# Tuning a minibinder against a DUF3301 protein

Our target was a DUF3301 domain-containing protein from Alteromonadaceae.

Target sequence: MLWGTLWLLLAFAVIAHFWTLRGISERAFTLANQYCDKHNLQFISLARIKTRPAWSRGKLTWYNEYAFEFSGNGEDASIGHLILIGHQLKDIAMPAYRI

Starting binder: NHHLEYLIFKIVLIIQLKIMMRMIRRDIKARKEMLKILEKNIRRSLRRGSKSIYKKLMKQYNRIKREIKELKIQLKITKIMLIIAENQ

Predicted complex (target, then binder):
């Protein structure tokens, strides 16, 4: 009885911990919106498309690639790419877009 | 011995639950910031009259609101589990 209760609590804690580690892309979300604002583009959405461990400055960290949706003219949408290594912006890749 | 082992397990479980709650609260806060960004862009789409962009923005806004609701439920469950663990 008591061990079964503790086992269930531990299992739930591990599952929830893993779920919360799937991560919040707030920094990527903010950077994409700021970049769009700087270029007079309208930010729409952001999604993570790749995540993997990486080495940076002698430390194990995370490589994250995001796709973000934006519009130059308010009528159609284009997709750009944003790459973060840890907390640092590594790259932003933009297609040709219409204003 | 067994009593000491039980106390160690209890303490470790309590610490883990508190860490979980902190992470859930952080995730809720981050999503609230994302909502603020989306609200700004929704207002912009309304000013421009961009109906297709407005619909896409509202879809994302509603998705993130649902995620916050789910996280709040998870936080409540975790609080209950912490109370149970502390009273064992």
């Amino acid at each position: 009885m008591l061990w079964g209760t503790l086992w269930l609590l531990l299992a739930f804690a591990v599952i929830a911990h893993f779920w919360t580690l799937r991560g919040i892309s707030e920094r990527a979300f903010t950077l994409a919106n700021q970049y769009c604002d700087k270029h007079n583009l309208q930010f729409i959405s952001l999604a993570r498309i790749k995540t993997r461990p990486a080495w940076s400055r002698g430390k194990l960290t995370w490589y994250n690639e995001y796709a973000f949706e934006f519009s130059g003219n308010g009528e159609d949408a284009s997709i750009g790419h944003l790459i973060l290594i840890g907390h640092q912006l590594k790259d932003i890749a933009m297609p040709a877009y219409r204003i | 011995n067994h009593h000491l082992e039980y106390l160690i397990f209890k303490i470790v479980l309590i610490i883990q639950l508190k860490i979980m709650m902190r992470m859930i609260r952080r995730d809720i806060k981050a999503r609230k910031e994302m909502l603020k960004i989306l609200e700004k862009n929704i207002r912009r789409s309304l000013r421009r009259g961009s109906k297709s962009i407005y619909k896409k923005l509202m879809k994302q806004y509603n998705r993130i609101k649902r995620e916050i609701k789910e996280l709040k439920i998870q936080l409540k469950i975790t609080k209950i589990m912490l109370i149970i663990a502390e009273n064992q």

Every structure and binding outcome here was predicted by computer, and none was measured.

## 1. Leu71→Glu

Given Leu71→Glu, the model expected improved binding. In the binder's second helix, leucine had made no lasting contact, whereas glutamate formed a salt bridge with target Arg22. That pairing probably helped, although the pose also shifted. This mutant became our baseline.

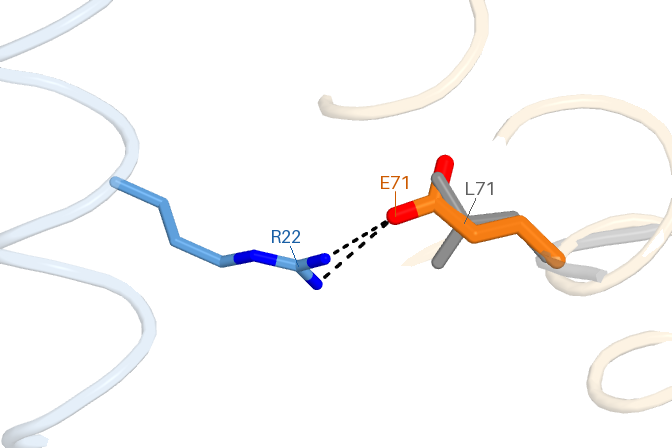
Leu71→Glu near target Arg22, with the old binder overlaid on the new pose, the old side chain gray, the new one orange and target residues blue. In every panel, a dashed line is a polar contact in that particular model; the text goes by what most predictions agree on, which may be fewer bonds.

## 2. Arg31→Val

In the Arg31→Val mutant, the predicted interaction was greatly weakened. Removing this first-helix arginine from beside target Arg22 might have eased repulsion, yet the model could no longer place the binder reliably. The contacts did not explain why.

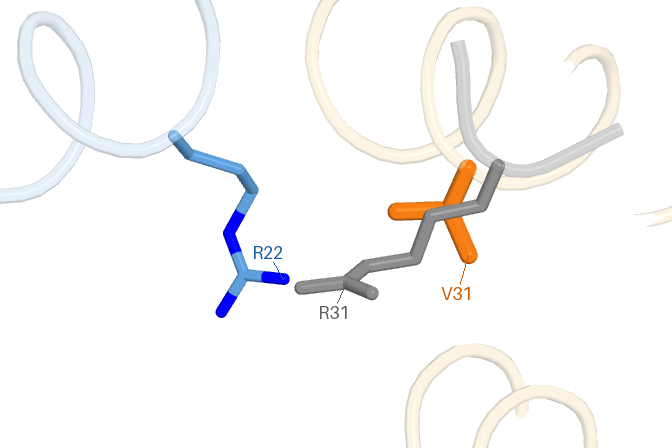
Arg31→Val beside target Arg22.

## 3. Leu13→Ile

The Leu13→Ile change sharply reduced predicted affinity. Leucine had rested against target Leu8, and with isoleucine no convincing complex emerged. Perhaps branching so close to the backbone suited this spot in the first helix poorly.

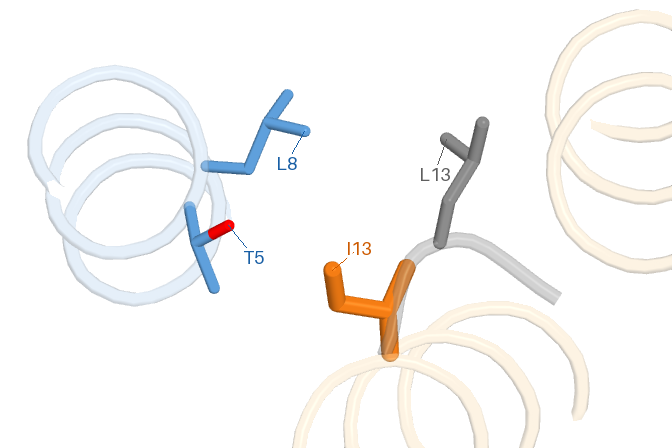
Leu13→Ile near target Thr5 and Leu8.

## 4. Asp27→Ser

With Asp27→Ser in place, predicted binding rose substantially. The first helix gave up a salt bridge to target Arg22, but serine nestled against target Trp19 and hydrogen-bonded to Glu26. Binder Glu71 now touched that tryptophan too. A small, neutral side chain apparently suited a site bordered by an aromatic ring and an acid. We carried this change forward.

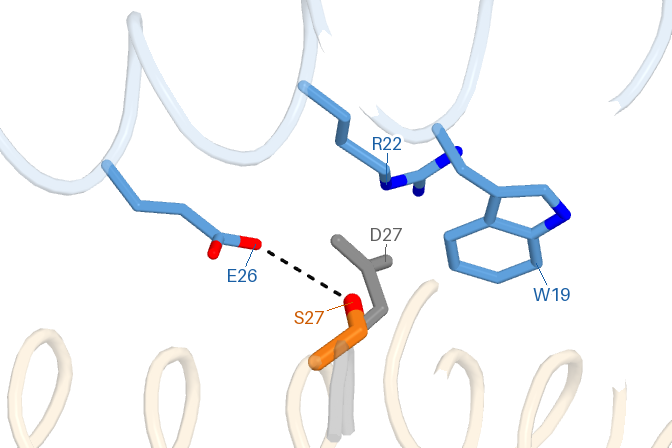
Asp27→Ser among target Trp19, Arg22 and Glu26.

## 5. Phe9→Met

Next came Phe9→Met, which roughly matched the baseline in predicted binding. Early in the first helix, phenylalanine had covered target Gly4, Thr5 and Leu8. Methionine let go of the threonine, so the ring's fuller coverage seemed dispensable. The baseline stood.

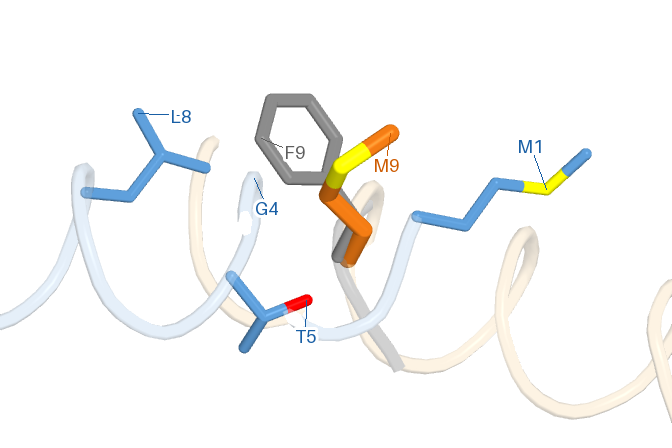
Phe9→Met near target Gly4, Thr5 and Leu8.

## 6. Ser50→Tyr

Given Ser50→Tyr, the model expected essentially unaltered binding. In the loop between the binder's helices, serine had hydrogen-bonded to the backbone of target Gly74. Tyrosine instead lay across Gln42, Asn73 and Gly74, while binder Lys56 lost its salt bridge to target Glu69. Gains and losses may have cancelled, and we kept serine.

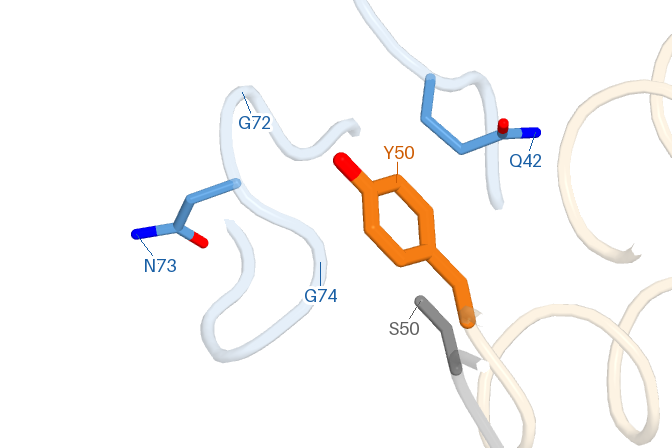
Ser50→Tyr by target Gln42, Asn73 and Gly74.

## 7. Leu13→Phe + Ile53→Ala

In the Leu13→Phe + Ile53→Ala mutant, the predicted interaction was preserved. Phenylalanine, which like leucine branches farther from the backbone, still met target Leu8. In the second helix, alanine retained target Ile44 but no longer reached Gly74. The pair was tolerated but not adopted.

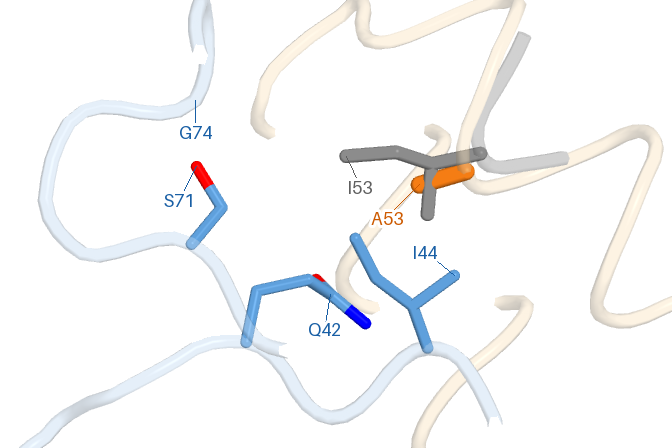
Ile53→Ala near target Ile44 and Gly74.

## 8. Lys56→Phe + Leu57→Ile

The Lys56→Phe + Leu57→Ile changes greatly reduced predicted affinity. Both original second-helix residues had leaned on target Ile44, with lysine also pairing with Glu69. Phenylalanine touched Ile44 and Ser45 but could form no salt bridge, while isoleucine only grazed Gln42 and Phe43. Either loss could have mattered.

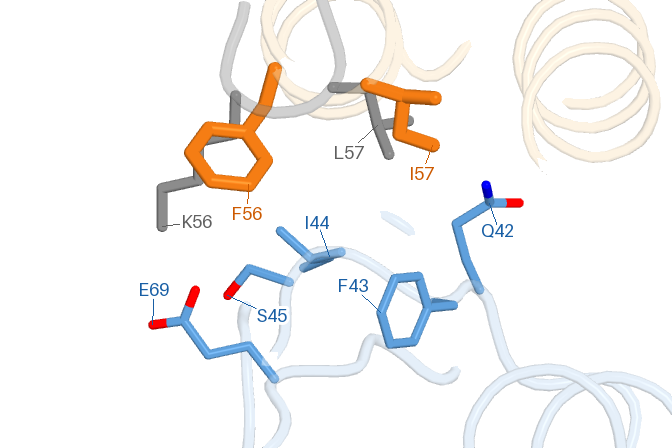
Lys56→Phe + Leu57→Ile by target Phe43, Ile44, Ser45 and Glu69.

## 9. Arg31→Lys + Ser52→Arg

With Arg31→Lys + Ser52→Arg in place, predicted binding rose. Lysine remained near target Arg22 and traded a salt bridge with Glu26 for simple packing. In the second helix, where serine had lacked a steady partner, arginine paired with target Glu69. That bridge was a plausible cause, but neither change was tested alone. Both entered the baseline.

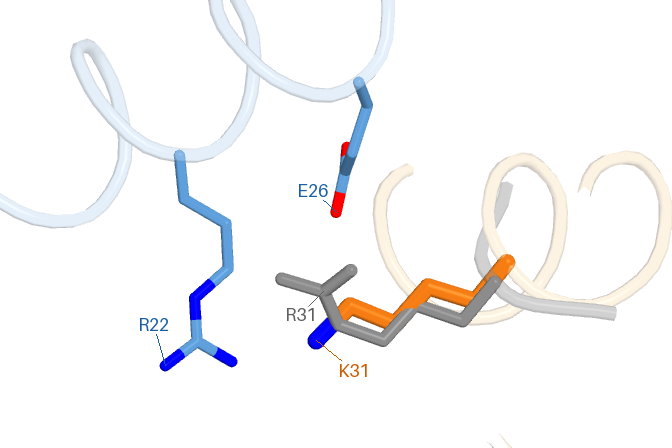
Arg31→Lys beside target Arg22 and Glu26.

## 10. Phe9→Gln + Arg48→Asn

We then had Phe9→Gln + Arg48→Asn, which about equalled the baseline in predicted binding. Glutamine hydrogen-bonded to target Thr5 but left Gly4 and Leu8. At the end of the first helix, arginine had only skimmed target Asn40, Gln42 and Ser71 through Gly74, and asparagine merely brushed Gln42. Neither change was kept.

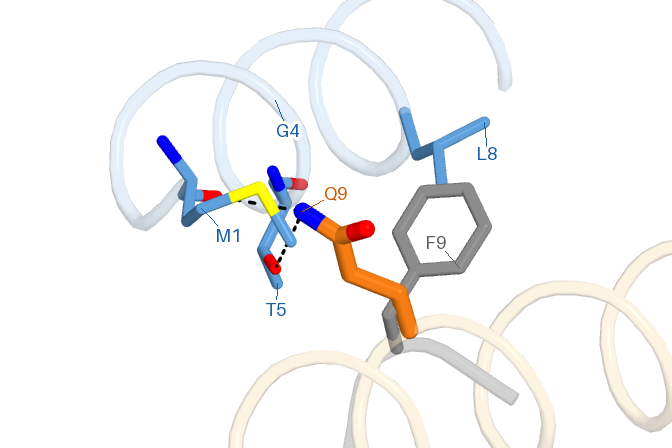
Phe9→Gln near target Gly4, Thr5 and Leu8.

## 11. Phe9→Gln

Given Phe9→Gln alone, the model expected much the same binding. Glutamine again exchanged the ring's broad contact for packing and a hydrogen bond at target Thr5. Evidently this position did not have to be hydrophobic, though the baseline stayed as it was.

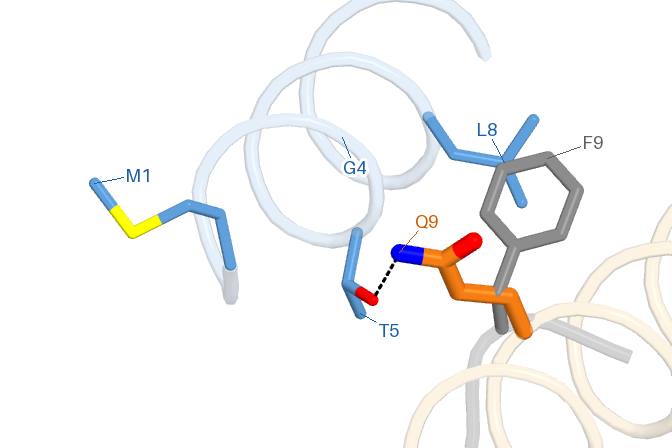
Phe9→Gln by target Thr5 and Leu8.

## 12. Asn41→Leu

In the Asn41→Leu mutant, the predicted interaction was weakened. This first-helix asparagine had hydrogen-bonded to target Asn33, made a backbone hydrogen bond with Gln42 and touched Phe43. Leucine kept only the Phe43 contact, and binder Arg44 lost its hold on target Leu41 and Gln42. The small amide probably organized a polar network that leucine could not sustain.

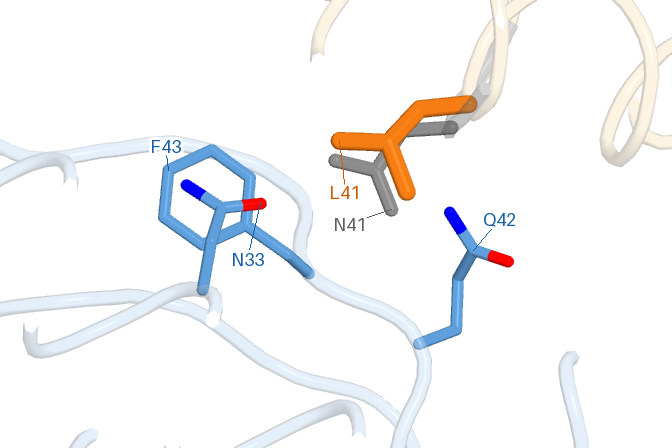
Asn41→Leu among target Asn33, Gln42 and Phe43.

## 13. Arg48→Asn

By itself, the Arg48→Asn change was neutral for predicted affinity. Arginine's glancing contacts shrank to one with target Gln42, while binder Arg44 swapped its salt bridge to target Asp37 for hydrogen bonds to Asn40. This edge seemed able to rearrange at little cost, and we retained arginine.

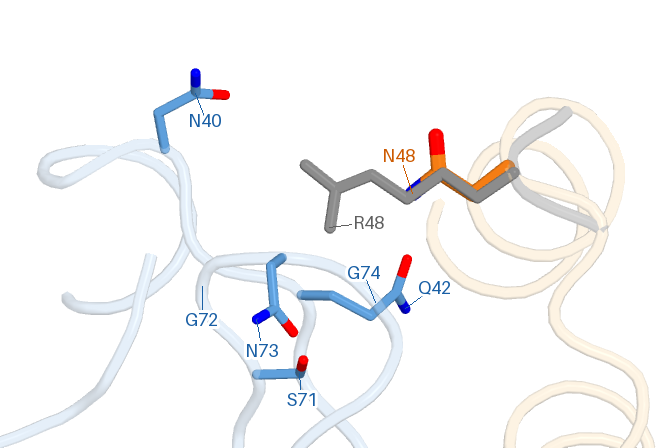
Arg48→Asn near target Asn40, Gln42 and Gly74.

## 14. Phe9→Pro

With Phe9→Pro in place, predicted binding stayed about level. Proline made only faint contact with target Met1, Thr5 and Leu8. Since it both shed the phenylalanine's packing and tends to disturb helices, this end of the binder probably contributed little. The baseline held.

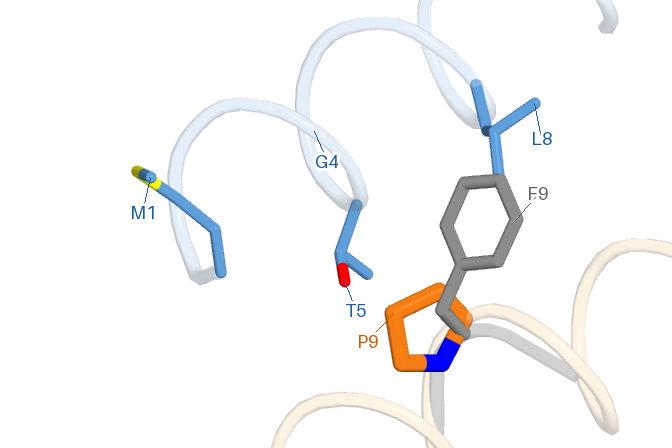
Phe9→Pro near target Met1, Thr5 and Leu8.

## 15. Ser50→Tyr + Gln74→Ile

The mutant carrying Ser50→Tyr + Gln74→Ile fell short of the baseline in predicted binding. Tyrosine again covered target Gln42, Asn73 and Gly74. In the second helix, glutamine had lightly touched target Trp19, whereas isoleucine found no stable partner. Binder Ser27 also lost its hydrogen bond to target Glu26. Tyrosine's earlier neutrality cast suspicion on isoleucine, but that test had used a different baseline.

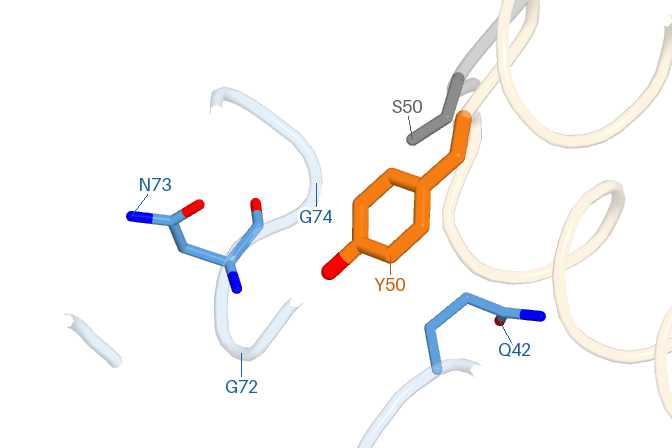
Ser50→Tyr by target Gln42, Asn73 and Gly74.

## 16. Ser27→Lys + Asn41→Trp

Given Ser27→Lys + Asn41→Trp, the model expected greatly diminished binding. Lysine still touched target Trp19, but lost the hydrogen bond to Glu26 and brought positive charge beside Arg22. Tryptophan kept a hydrogen bond to target Asn33 and spread over Cys36, Asp37 and Leu41 through Phe43, yet the backbone bond to Gln42 disappeared. Repulsion, crowding or both may have outweighed the extra packing.

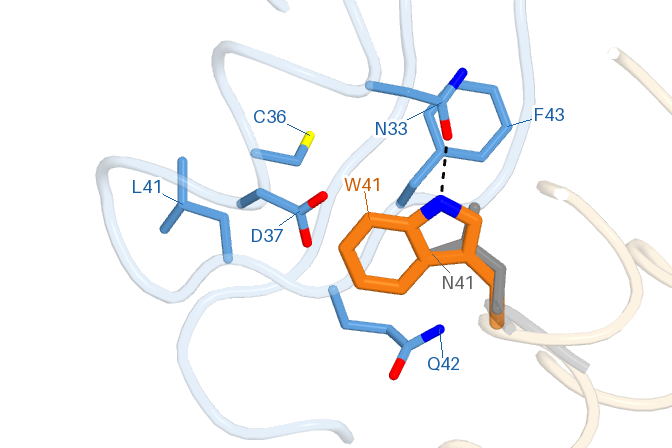
Asn41→Trp among target Asn33, Asp37, Gln42 and Phe43.

## 17. Met20→Asn + Ser45→Leu

In the Met20→Asn + Ser45→Leu mutant, the predicted interaction was weakened. Both changes lay in the first helix. Asparagine replaced methionine's packing on target Ile15 with a hydrogen bond to Trp19. Leucine pressed on target Gln42, which serine had only brushed, and binder Asn41 lost its backbone bond to that residue. Lost hydrophobic contact and disturbed hydrogen bonding were both possible causes.

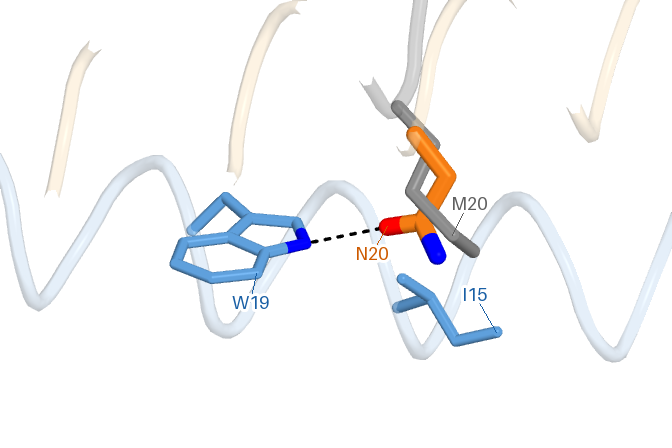
Met20→Asn near target Ile15 and Trp19.

## 18. Arg48→Lys

The Arg48→Lys change was about neutral for predicted affinity. Lysine kept the charge and, like arginine, stayed at the fringe, just reaching target Gln42, Gly72 and Gly74. We left the baseline unchanged.

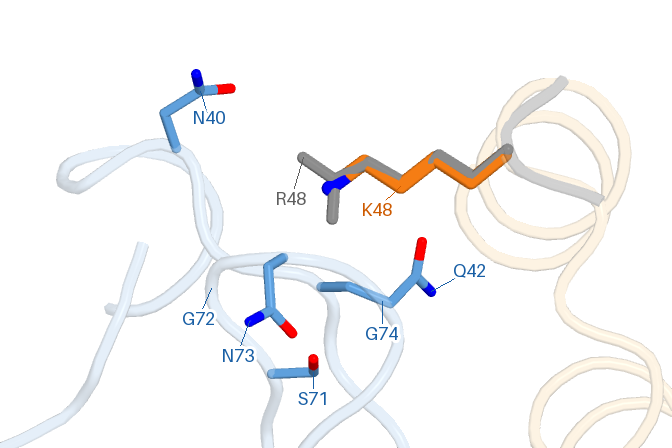
Arg48→Lys near target Gln42, Gly72 and Gly74.

## What the predictions favored

The best design was mutant 9, carrying Leu71→Glu + Asp27→Ser + Arg31→Lys + Ser52→Arg. Its interface was modelled with confidence, and its predicted binding far exceeded that of the start.

Final binder: NHHLEYLIFKIVLIIQLKIMMRMIRRSIKAKKEMLKILEKNIRRSLRRGSKRIYKKLMKQYNRIKREIKEEKIQLKITKIMLIIAENQ

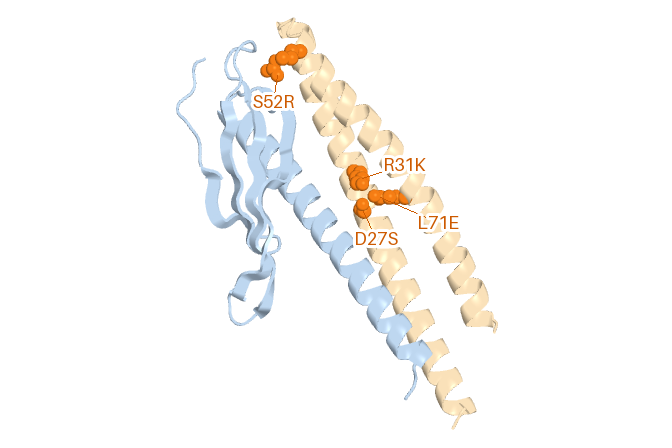
The final complex, with the target pale blue, the binder pale orange and the changed side chains as orange spheres.

Around target Trp19, Arg22 and Glu26, the predictions favored a small, neutral hydrogen-bonding residue at binder position 27, an acid at 71 and a long, basic side chain at 31. Along the target's hydrophobic helical face, the best design kept binder Leu13 on target Leu8 and binder Met20 on target Ile15.

Near the target's strands, they favored asparagine at binder position 41, to hydrogen-bond with target Asn33 and Gln42. Leucine at 57 against target Phe43 and Ile44, and positive charges at 52 and 56 facing target Glu69, also appeared useful, though that evidence came from paired changes. Binder positions 9, 48 and 50 tolerated substitution without gain.

The predictions argued against isoleucine at binder position 13, valine at 31 and larger hydrophobic residues at 41. More tentatively, they warned against putting positive charge at 27, beside target Arg22, or trading salt bridges and hydrogen bonds for bulk.